The target is a DinB family protein from Acidobacteriota. The site of interest spans several helices and neighboring loops, mixing aromatic and aliphatic side chains with histidines and charged groups.

Target sequence: MKSKILAIAMAALCSTTMFGQAPPAAPQGPVEPAKAADFMLSNTEKDFIALIEAMPADKYSFAPSASLFKAPESVDFKGVRTFAQLVTHTIQANYFYWAPVLGEKPDQEKLATIGKLTEKDAIVKAAKESMEYGHKAAASITAANAFEGAGRGAASTKLISLAGGVIHIRDEYGQMVVWGRMVGVAPPASSGRPPANPANK

Starting minibinder, 76 residues: SEFIEKLKAAKSPEEVLELLEENPDSPDGVYLAFFLEPYRMENGDDDVTDDDLKEAVKDFLEDNGESTDSVDSIFS

Backbone model:
Amino acid sequence: MKSKILAIAMAALCSTTMFGQAPPAAPQGPVEPAKAADFMLSNTEKDFIALIEAMPADKYSFAPSASLFKAPESVDFKGVRTFAQLVTHTIQANYFYWAPVLGEKPDQEKLATIGKLTEKDAIVKAAKESMEYGHKAAASITAANAFEGAGRGAASTKLISLAGGVIHIRDEYGQMVVWGRMVGVAPPASSGRPPANPANK
Amino acid sequence: SEFIEKLKAAKSPEEVLELLEENPDSPDGVYLAFFLEPYRMENGDDDVTDDDLKEAVKDFLEDNGESTDSVDSIFS
Repeated sequence: MKSKILAIAMAALCSTTMFGQAPPAAPQGPVEPAKAADFMLSNTEKDFIALIEAMPADKYSFAPSASLFKAPESVDFKGVRTFAQLVTHTIQANYFYWAPVLGEKPDQEKLATIGKLTEKDAIVKAAKESMEYGHKAAASITAANAFEGAGRGAASTKLISLAGGVIHIRDEYGQMVVWGRMVGVAPPASSGRPPANPANK
Repeated sequence: SEFIEKLKAAKSPEEVLELLEENPDSPDGVYLAFFLEPYRMENGDDDVTDDDLKEAVKDFLEDNGESTDSVDSIFS
């Protein structure tokens, strides 16, 4: 079935085995900003949370280093974050980007505490709490306030600051995926996808 | 706070960056660093300009209810 091939490409959003599905129809009219924001947030949240849950606790301290390479002098990993630090940095940024959407200031003591977390269970719990905060922020956006100034930058609005946090998650997620693969963890979102390089079968 | 007083006393953009490096666990330091995060994403980590840093410091001080009078001398 041709739809099953397209559903395989979309299977990261669905836990069922790739049955033929037509893509959802486009909206018939305007979409409420809160719903649109929540859709974007939820798609990123699903992939992010699935990956950090799949990463084994004893691998949270992993970071690539030159010692992994035949020619260590040919690579540069100075200053790169561990997997734990990628996730805690992401959680901190979530509060920084989303607090202004709610007319709030980020809690600086909370940000500092999050930055010191090293253990998987505490980090995953903090990540999930930050996503709940993001859903609260997304729900607050209306047609009337979406373009009110909020957050950092001359053109930042409530909608843009909400999206900025989501974009930042995806930026960090790309690194998290590669870190995971280096320690034998494929991202759950890529399950079932054919390899782009046949040598990586 | 002690971090904010040191920030106001900085003589150059380099001293501001040094203060951030020396205080990785400071709530104020962590918070200031996130005022830079959007610029770091846009420019890459190595490309934060003095103008970006100046704006971040100004906004951080205002957010904390502090005077921005020192900003021009830090970035002059």

All structures and binding effects here are computed estimates, untested by experiment. Each candidate is made from the best design so far, called the reference, and compared with it. Every target residue mentioned is numbered above 80, so lower numbers belong to the binder.

## Candidate 1: E37A and M41E

Problem. In binder helix 3, Glu37 hydrogen-bonds to target His89 and His168, close to the like-charged Glu172. Met41 also rests against His168. Is E37A with M41E something I'd regret ordering, binding-wise?

Solution. Probably; predicted binding gets far worse, and no reliable complex emerges. Alanine cannot make the hydrogen bonds, and glutamate puts a charge where methionine packed. Either substitution could be responsible.

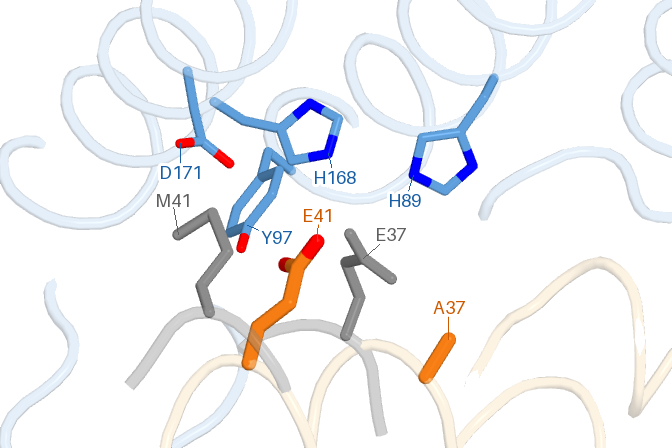
E37A and M41E are overlaid on the reference pose near target His89, Tyr97, His168 and Asp171, with old side chains gray, new ones orange and target residues blue. Dashes in these pictures mark polar contacts in a single prediction; a bond that most other predictions lack is treated as absent in the text.

## Candidate 2: F34A

Problem. Phe34, in binder helix 3, lies against target His89, Gln92, Ala93 and Phe96. Could F34A give the binder a tighter hold on the target?

Solution. No, the predicted hold is far looser. The binder can no longer be placed with confidence, probably because a methyl group covers too little of the patch that the ring occupied.

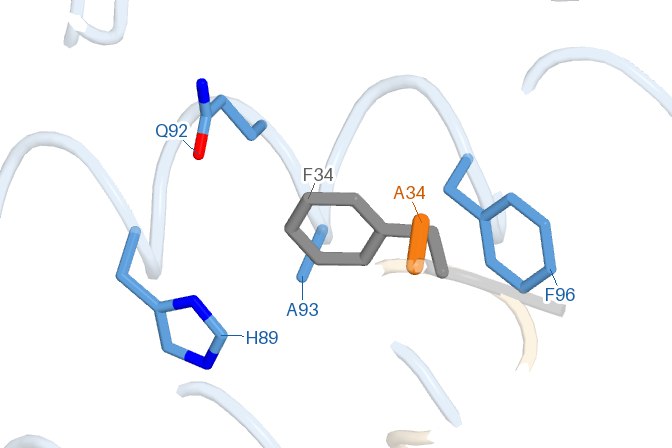
F34A is shown with target His89, Gln92, Ala93 and Phe96.

## Candidate 3: N64Y

Problem. Asn64, in binder helix 4, hydrogen-bonds to target Gln108. What is the verdict on N64Y?

Solution. Detrimental, by prediction. The binding geometry is uncertain, but the much longer tyrosine plausibly cannot reproduce the small amide's hydrogen bond.

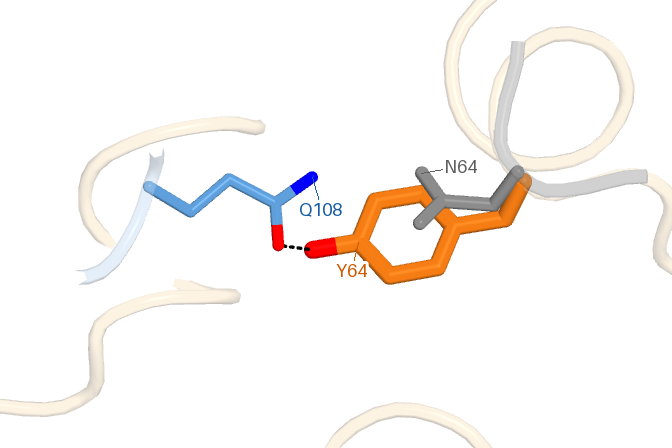
N64Y is shown beside target Gln108.

## Candidate 4: P38V and M41T

Problem. In binder helix 3, Pro38 only grazes target Tyr97 and Arg152, while Met41 leans on His168. Is binding tighter or looser after P38V and M41T?

Solution. Far looser, as computed, with no dependable contacts to inspect. Both new side chains branch close to the backbone, which may fit poorly here, and threonine lacks methionine's reach. Their effects cannot be separated.

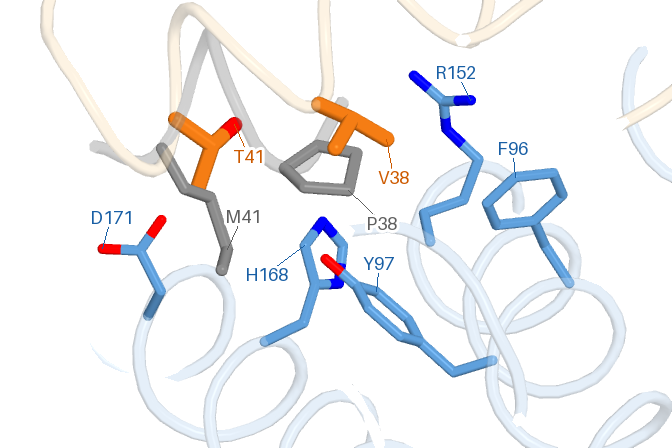
P38V and M41T are overlaid on the reference pose near target Phe96, Tyr97, Arg152 and His168.

## Candidate 5: Y31E

Problem. Tyr31, in binder helix 3, nestles against target Phe96, Pro106 and Gln108. Where does the Y31E candidate land relative to the reference?

Solution. Far below it in predicted binding, and without a well-defined position on the target. A ring suits the nonpolar faces of phenylalanine and proline, whereas a carboxylate probably packs poorly there and is costly to remove from water.

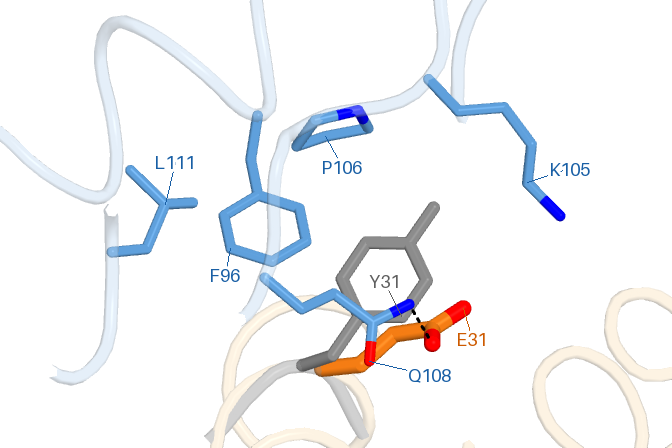
Y31E is shown among target Phe96, Pro106 and Gln108.

## Candidate 6: Y31Q and M41N

Problem. Neutral amides now replace binder Tyr31, which contacts target Phe96, Pro106 and Gln108, and binder Met41, which contacts His168. Would Y31Q with M41N likely compromise the binder's hold?

Solution. Yes, the prediction is a severe loss, with no trustworthy bound arrangement. Taken with Y31E, this suggests that losing the ring matters even without adding a charge, although M41N may share the blame.

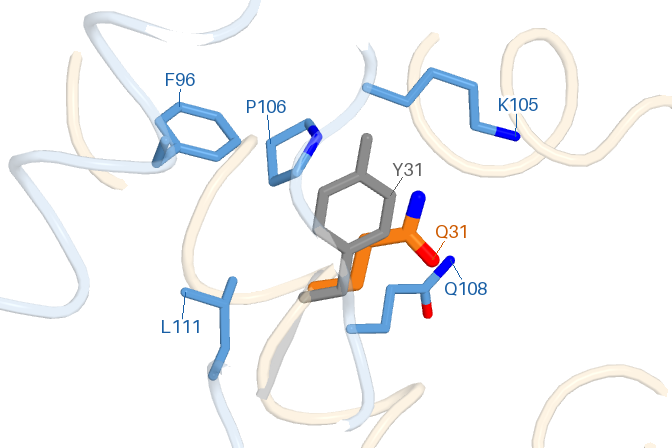
Y31Q is overlaid on the reference pose near target Phe96, Pro106 and Gln108.

## Candidate 7: F35M

Problem. Phe35, in binder helix 3, sits against target Phe96 and Arg152 and makes a backbone hydrogen bond to that arginine. Would I regret ordering F35M?

Solution. Probably; modeled binding gets worse, and the binder's placement becomes doubtful. Methionine is still hydrophobic, but its flexible chain may match the flat aromatic and guanidinium groups less well than a ring does.

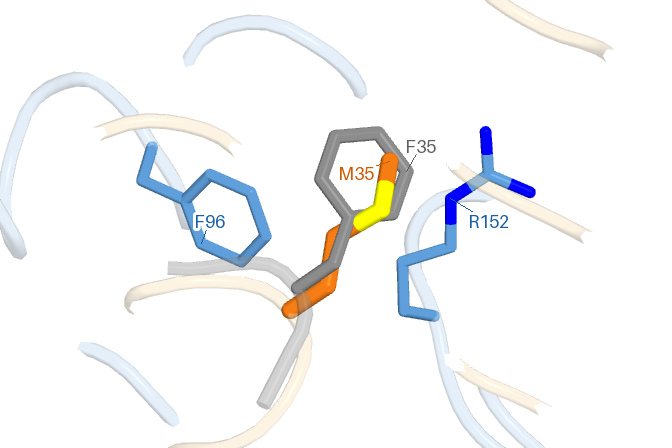
F35M is shown with target Phe96 and Arg152.

## Candidate 8: E37Y and M41H

Problem. Binder Glu37 hydrogen-bonds to target His89 and His168, and binder Met41 touches the latter. Could the rings introduced by E37Y and M41H tighten the hold?

Solution. No, the expected hold is far looser, and no convincing complex is found. Tyrosine can form hydrogen bonds but may be too bulky to meet the histidines as glutamate does. The contribution of M41H is unresolved.

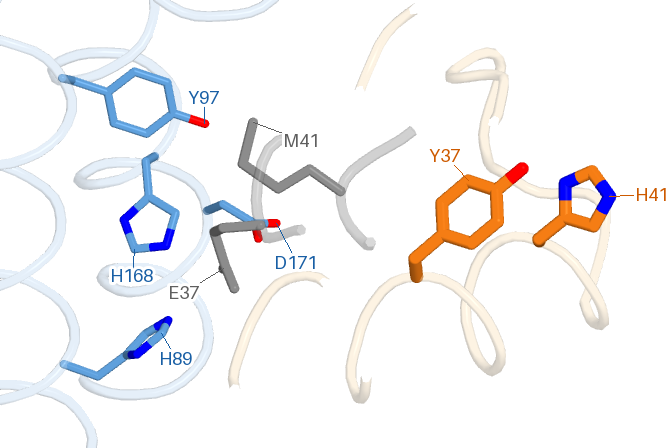
E37Y and M41H are overlaid on the reference pose near target His89, Tyr97, His168 and Asp171.

## Candidate 9: P24A and F34L

Problem. Pro24 sits in a binder loop with no lasting target contact, while Phe34 covers target His89, Gln92, Ala93 and Phe96. Is binding tighter or looser after P24A and F34L?

Solution. Far tighter, by prediction, and this candidate becomes the reference. Leu34 keeps the contacts with Gln92, Ala93 and Phe96 but leaves His89, and Ala24 still has no steady partner. Binder Arg40 gains a salt bridge to target Glu172. Meanwhile, binder Asp25 loses contact with target Lys116, and Phe35 loses its backbone hydrogen bond to Arg152.

Leucine may fill the patch, as alanine cannot, while crowding His89 less than phenylalanine. P24A could also help by relaxing the loop, so neither substitution earns sole credit.

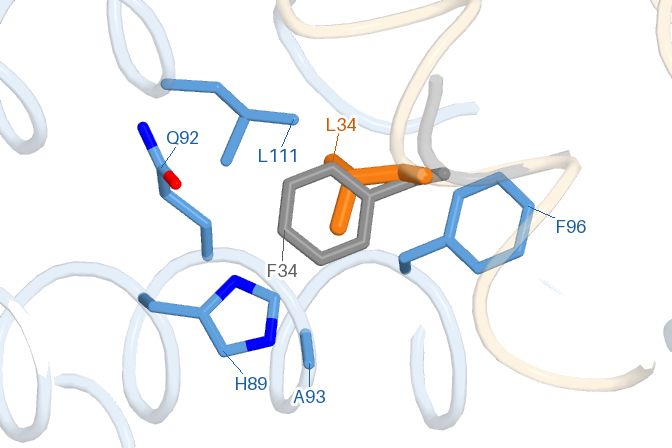
F34L is shown with target His89, Gln92, Ala93 and Phe96.

## Candidate 10: L34A and F35K

Problem. Binder Leu34 contacts target Gln92, Ala93 and Phe96, and its neighbor Phe35 contacts Phe96 and Arg152. What is the verdict on L34A with F35K?

Solution. Strongly detrimental to computed binding, leaving the contacts undetermined. The pair probably strips nonpolar cover from Phe96, and lysine may also repel Arg152. This agrees with the separate losses for F34A and F35M.

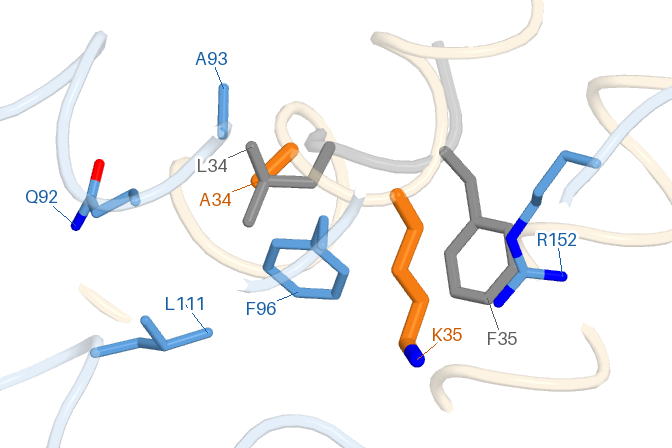
L34A and F35K are shown with target Gln92, Ala93, Phe96 and Arg152.

## Candidate 11: P27V and F35V

Problem. Pro27, in binder helix 3, rests on target Gln108, Glu109 and Ala112, while Phe35 spans Phe96 and Arg152. Where does P27V with F35V land relative to the reference?

Solution. Below it in predicted binding. Val27 keeps Gln108 and Ala112 but loses Glu109, and Val35 reaches only Phe96. Binder Leu34 gains contact with target Leu111, but the Glu37 hydrogen bond to His89, the Arg40 salt bridge to Glu172 and a Met41 contact with target Ile167 disappear. Such scattered changes suggest that the helix sits differently, though either valine could be the cause.

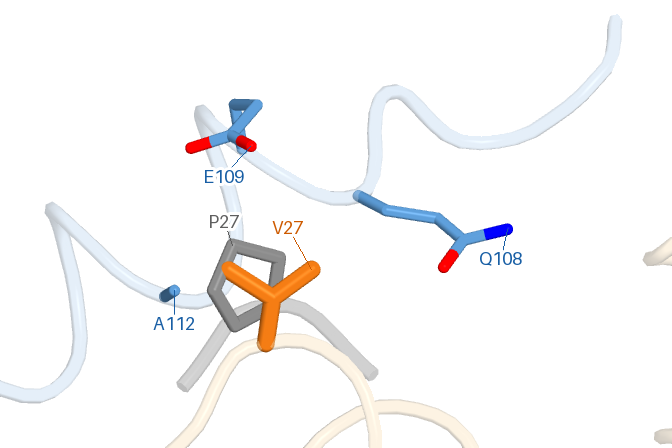
P27V is shown with target Gln108, Glu109 and Ala112.

## Candidate 12: V30L and D63N

Problem. Val30, in binder helix 3, touches target Leu111. Asp63, in helix 4, makes a backbone hydrogen bond to target Lys105. Would V30L with D63N likely compromise the hold?

Solution. Yes, the modeled hold is far weaker, and the binder has no clear placement. The larger leucine may crowd Leu111, while asparagine removes a negative charge near a lysine. Neither explanation is tested alone.

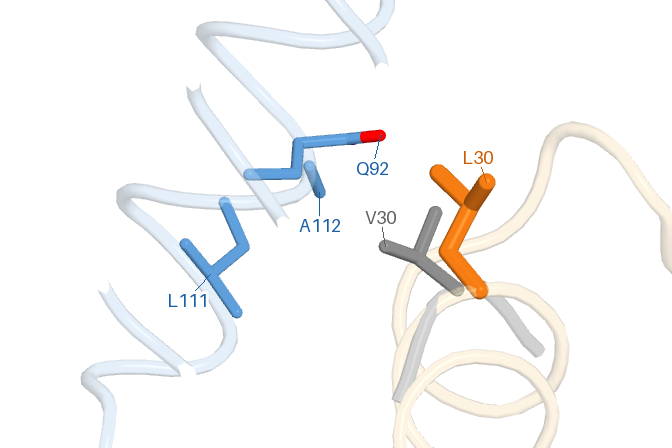
V30L is shown with target Gln92, Leu111 and Ala112.

## Candidate 13: E37I

Problem. Binder Glu37 packs against and hydrogen-bonds to target His89 and His168, yet lies near the negative Glu172. Is E37I an order I'd regret?

Solution. Probably; predicted binding gets far worse, with no credible docked structure. This single substitution isolates position 37. Isoleucine removes any repulsion from Glu172, but losing the hydrogen bonds and adding a branched shape apparently cost much more.

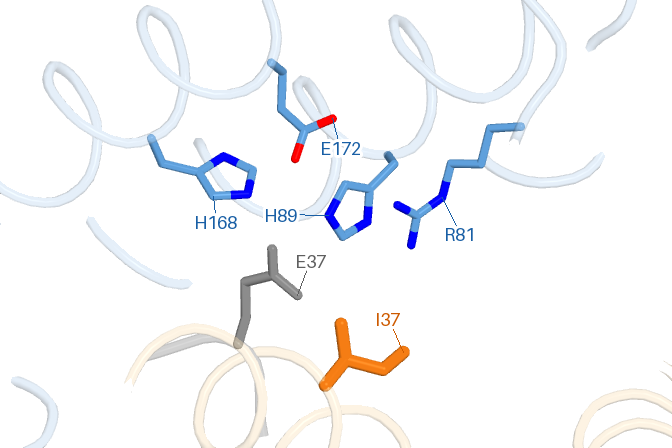
E37I is overlaid on the reference pose near target Arg81, His89, His168 and Glu172.

## Candidate 14: P38Q

Problem. In the current reference, Pro38 of binder helix 3 lies against target Phe96 and Tyr97. Could P38Q give the binder a tighter hold?

Solution. Yes, a tighter hold is predicted, and P38Q joins the reference. Gln38 contacts the same rings. Binder Glu62 gains a salt bridge to target Arg152, while binder Arg40 loses its bridge to Glu172. The local contacts do not explain the gain. Glutamine may favor a more regular helix, because it supplies the backbone NH that proline lacks.

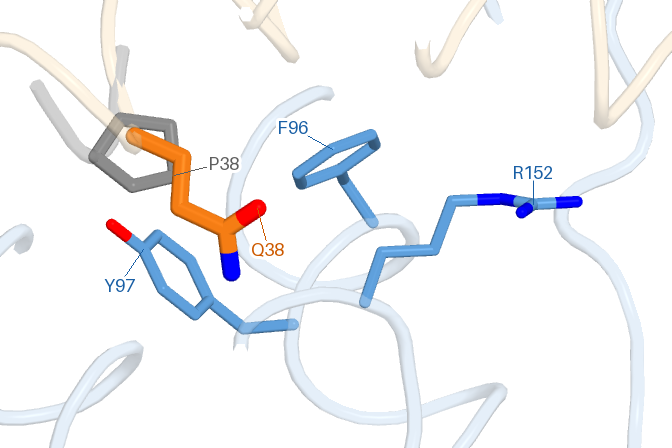
P38Q is shown with target Phe96, Tyr97 and Arg152.

## Candidate 15: Y39R and D47E

Problem. Tyr39, in binder helix 3, just brushes target Gly153. Asp47, in a binder loop, has no consistent target contact. What is the verdict on Y39R with D47E?

Solution. Beneficial for predicted binding, so both substitutions are kept. Arg39 hydrogen-bonds to the backbone of target Arg152, while Glu47 finds no regular partner. Arginine's length and hydrogen-bond donors plausibly suit an exposed loop carbonyl, but an indirect effect of D47E cannot be excluded.

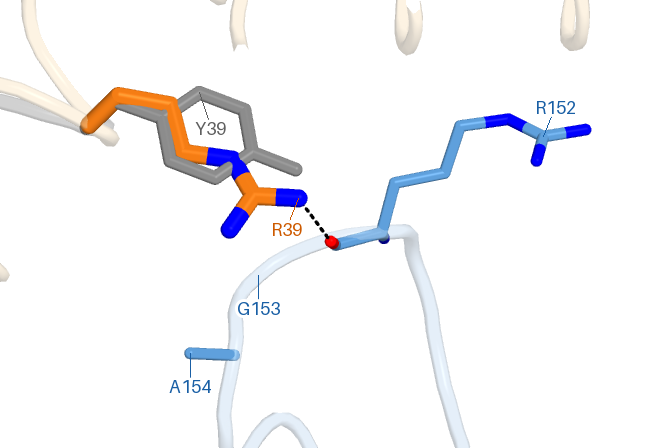
Y39R is shown with target Arg152, Gly153 and Ala154.

## The resulting design

The best design carries P24A, F34L, P38Q, Y39R and D47E. It is predicted to bind far better than the starting design, and its interface is modeled with confidence.

Final sequence: SEFIEKLKAAKSPEEVLELLEENADSPDGVYLALFLEQRRMENGDDEVTDDDLKEAVKDFLEDNGESTDSVDSIFS

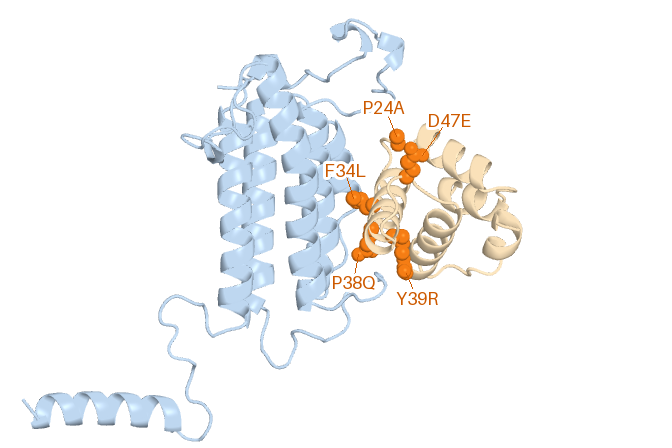
The whole final complex is shown with the target pale blue, the binder pale orange and the side chains that differ from the start as orange spheres.

## What this target wants

The predictions favor a binder whose helix 3 surrounds target Phe96 with well-fitted, largely nonpolar side chains: rings at positions 31 and 35 and leucine at 34, although leucine's advantage appears only together with P24A. Glutamine is preferred to proline at 38, against target Phe96 and Tyr97.

Polar contacts flank this core. Glutamate at binder position 37 is favored for reaching target His89 and His168, despite the nearby Glu172. In the final model, binder Arg39 and Glu42 hydrogen-bond to the target loop backbone at Arg152 and Ala154, respectively, while binder Glu62 and Asp63 form salt bridges with Arg152. These loop contacts are not tested individually.

The predictions argue against a negative charge at binder position 31, alanine at 34, methionine at 35, isoleucine at 37 and tyrosine at 64. They also support keeping Pro27, Val30 and Met41, though less firmly, since each is only ever replaced alongside another residue.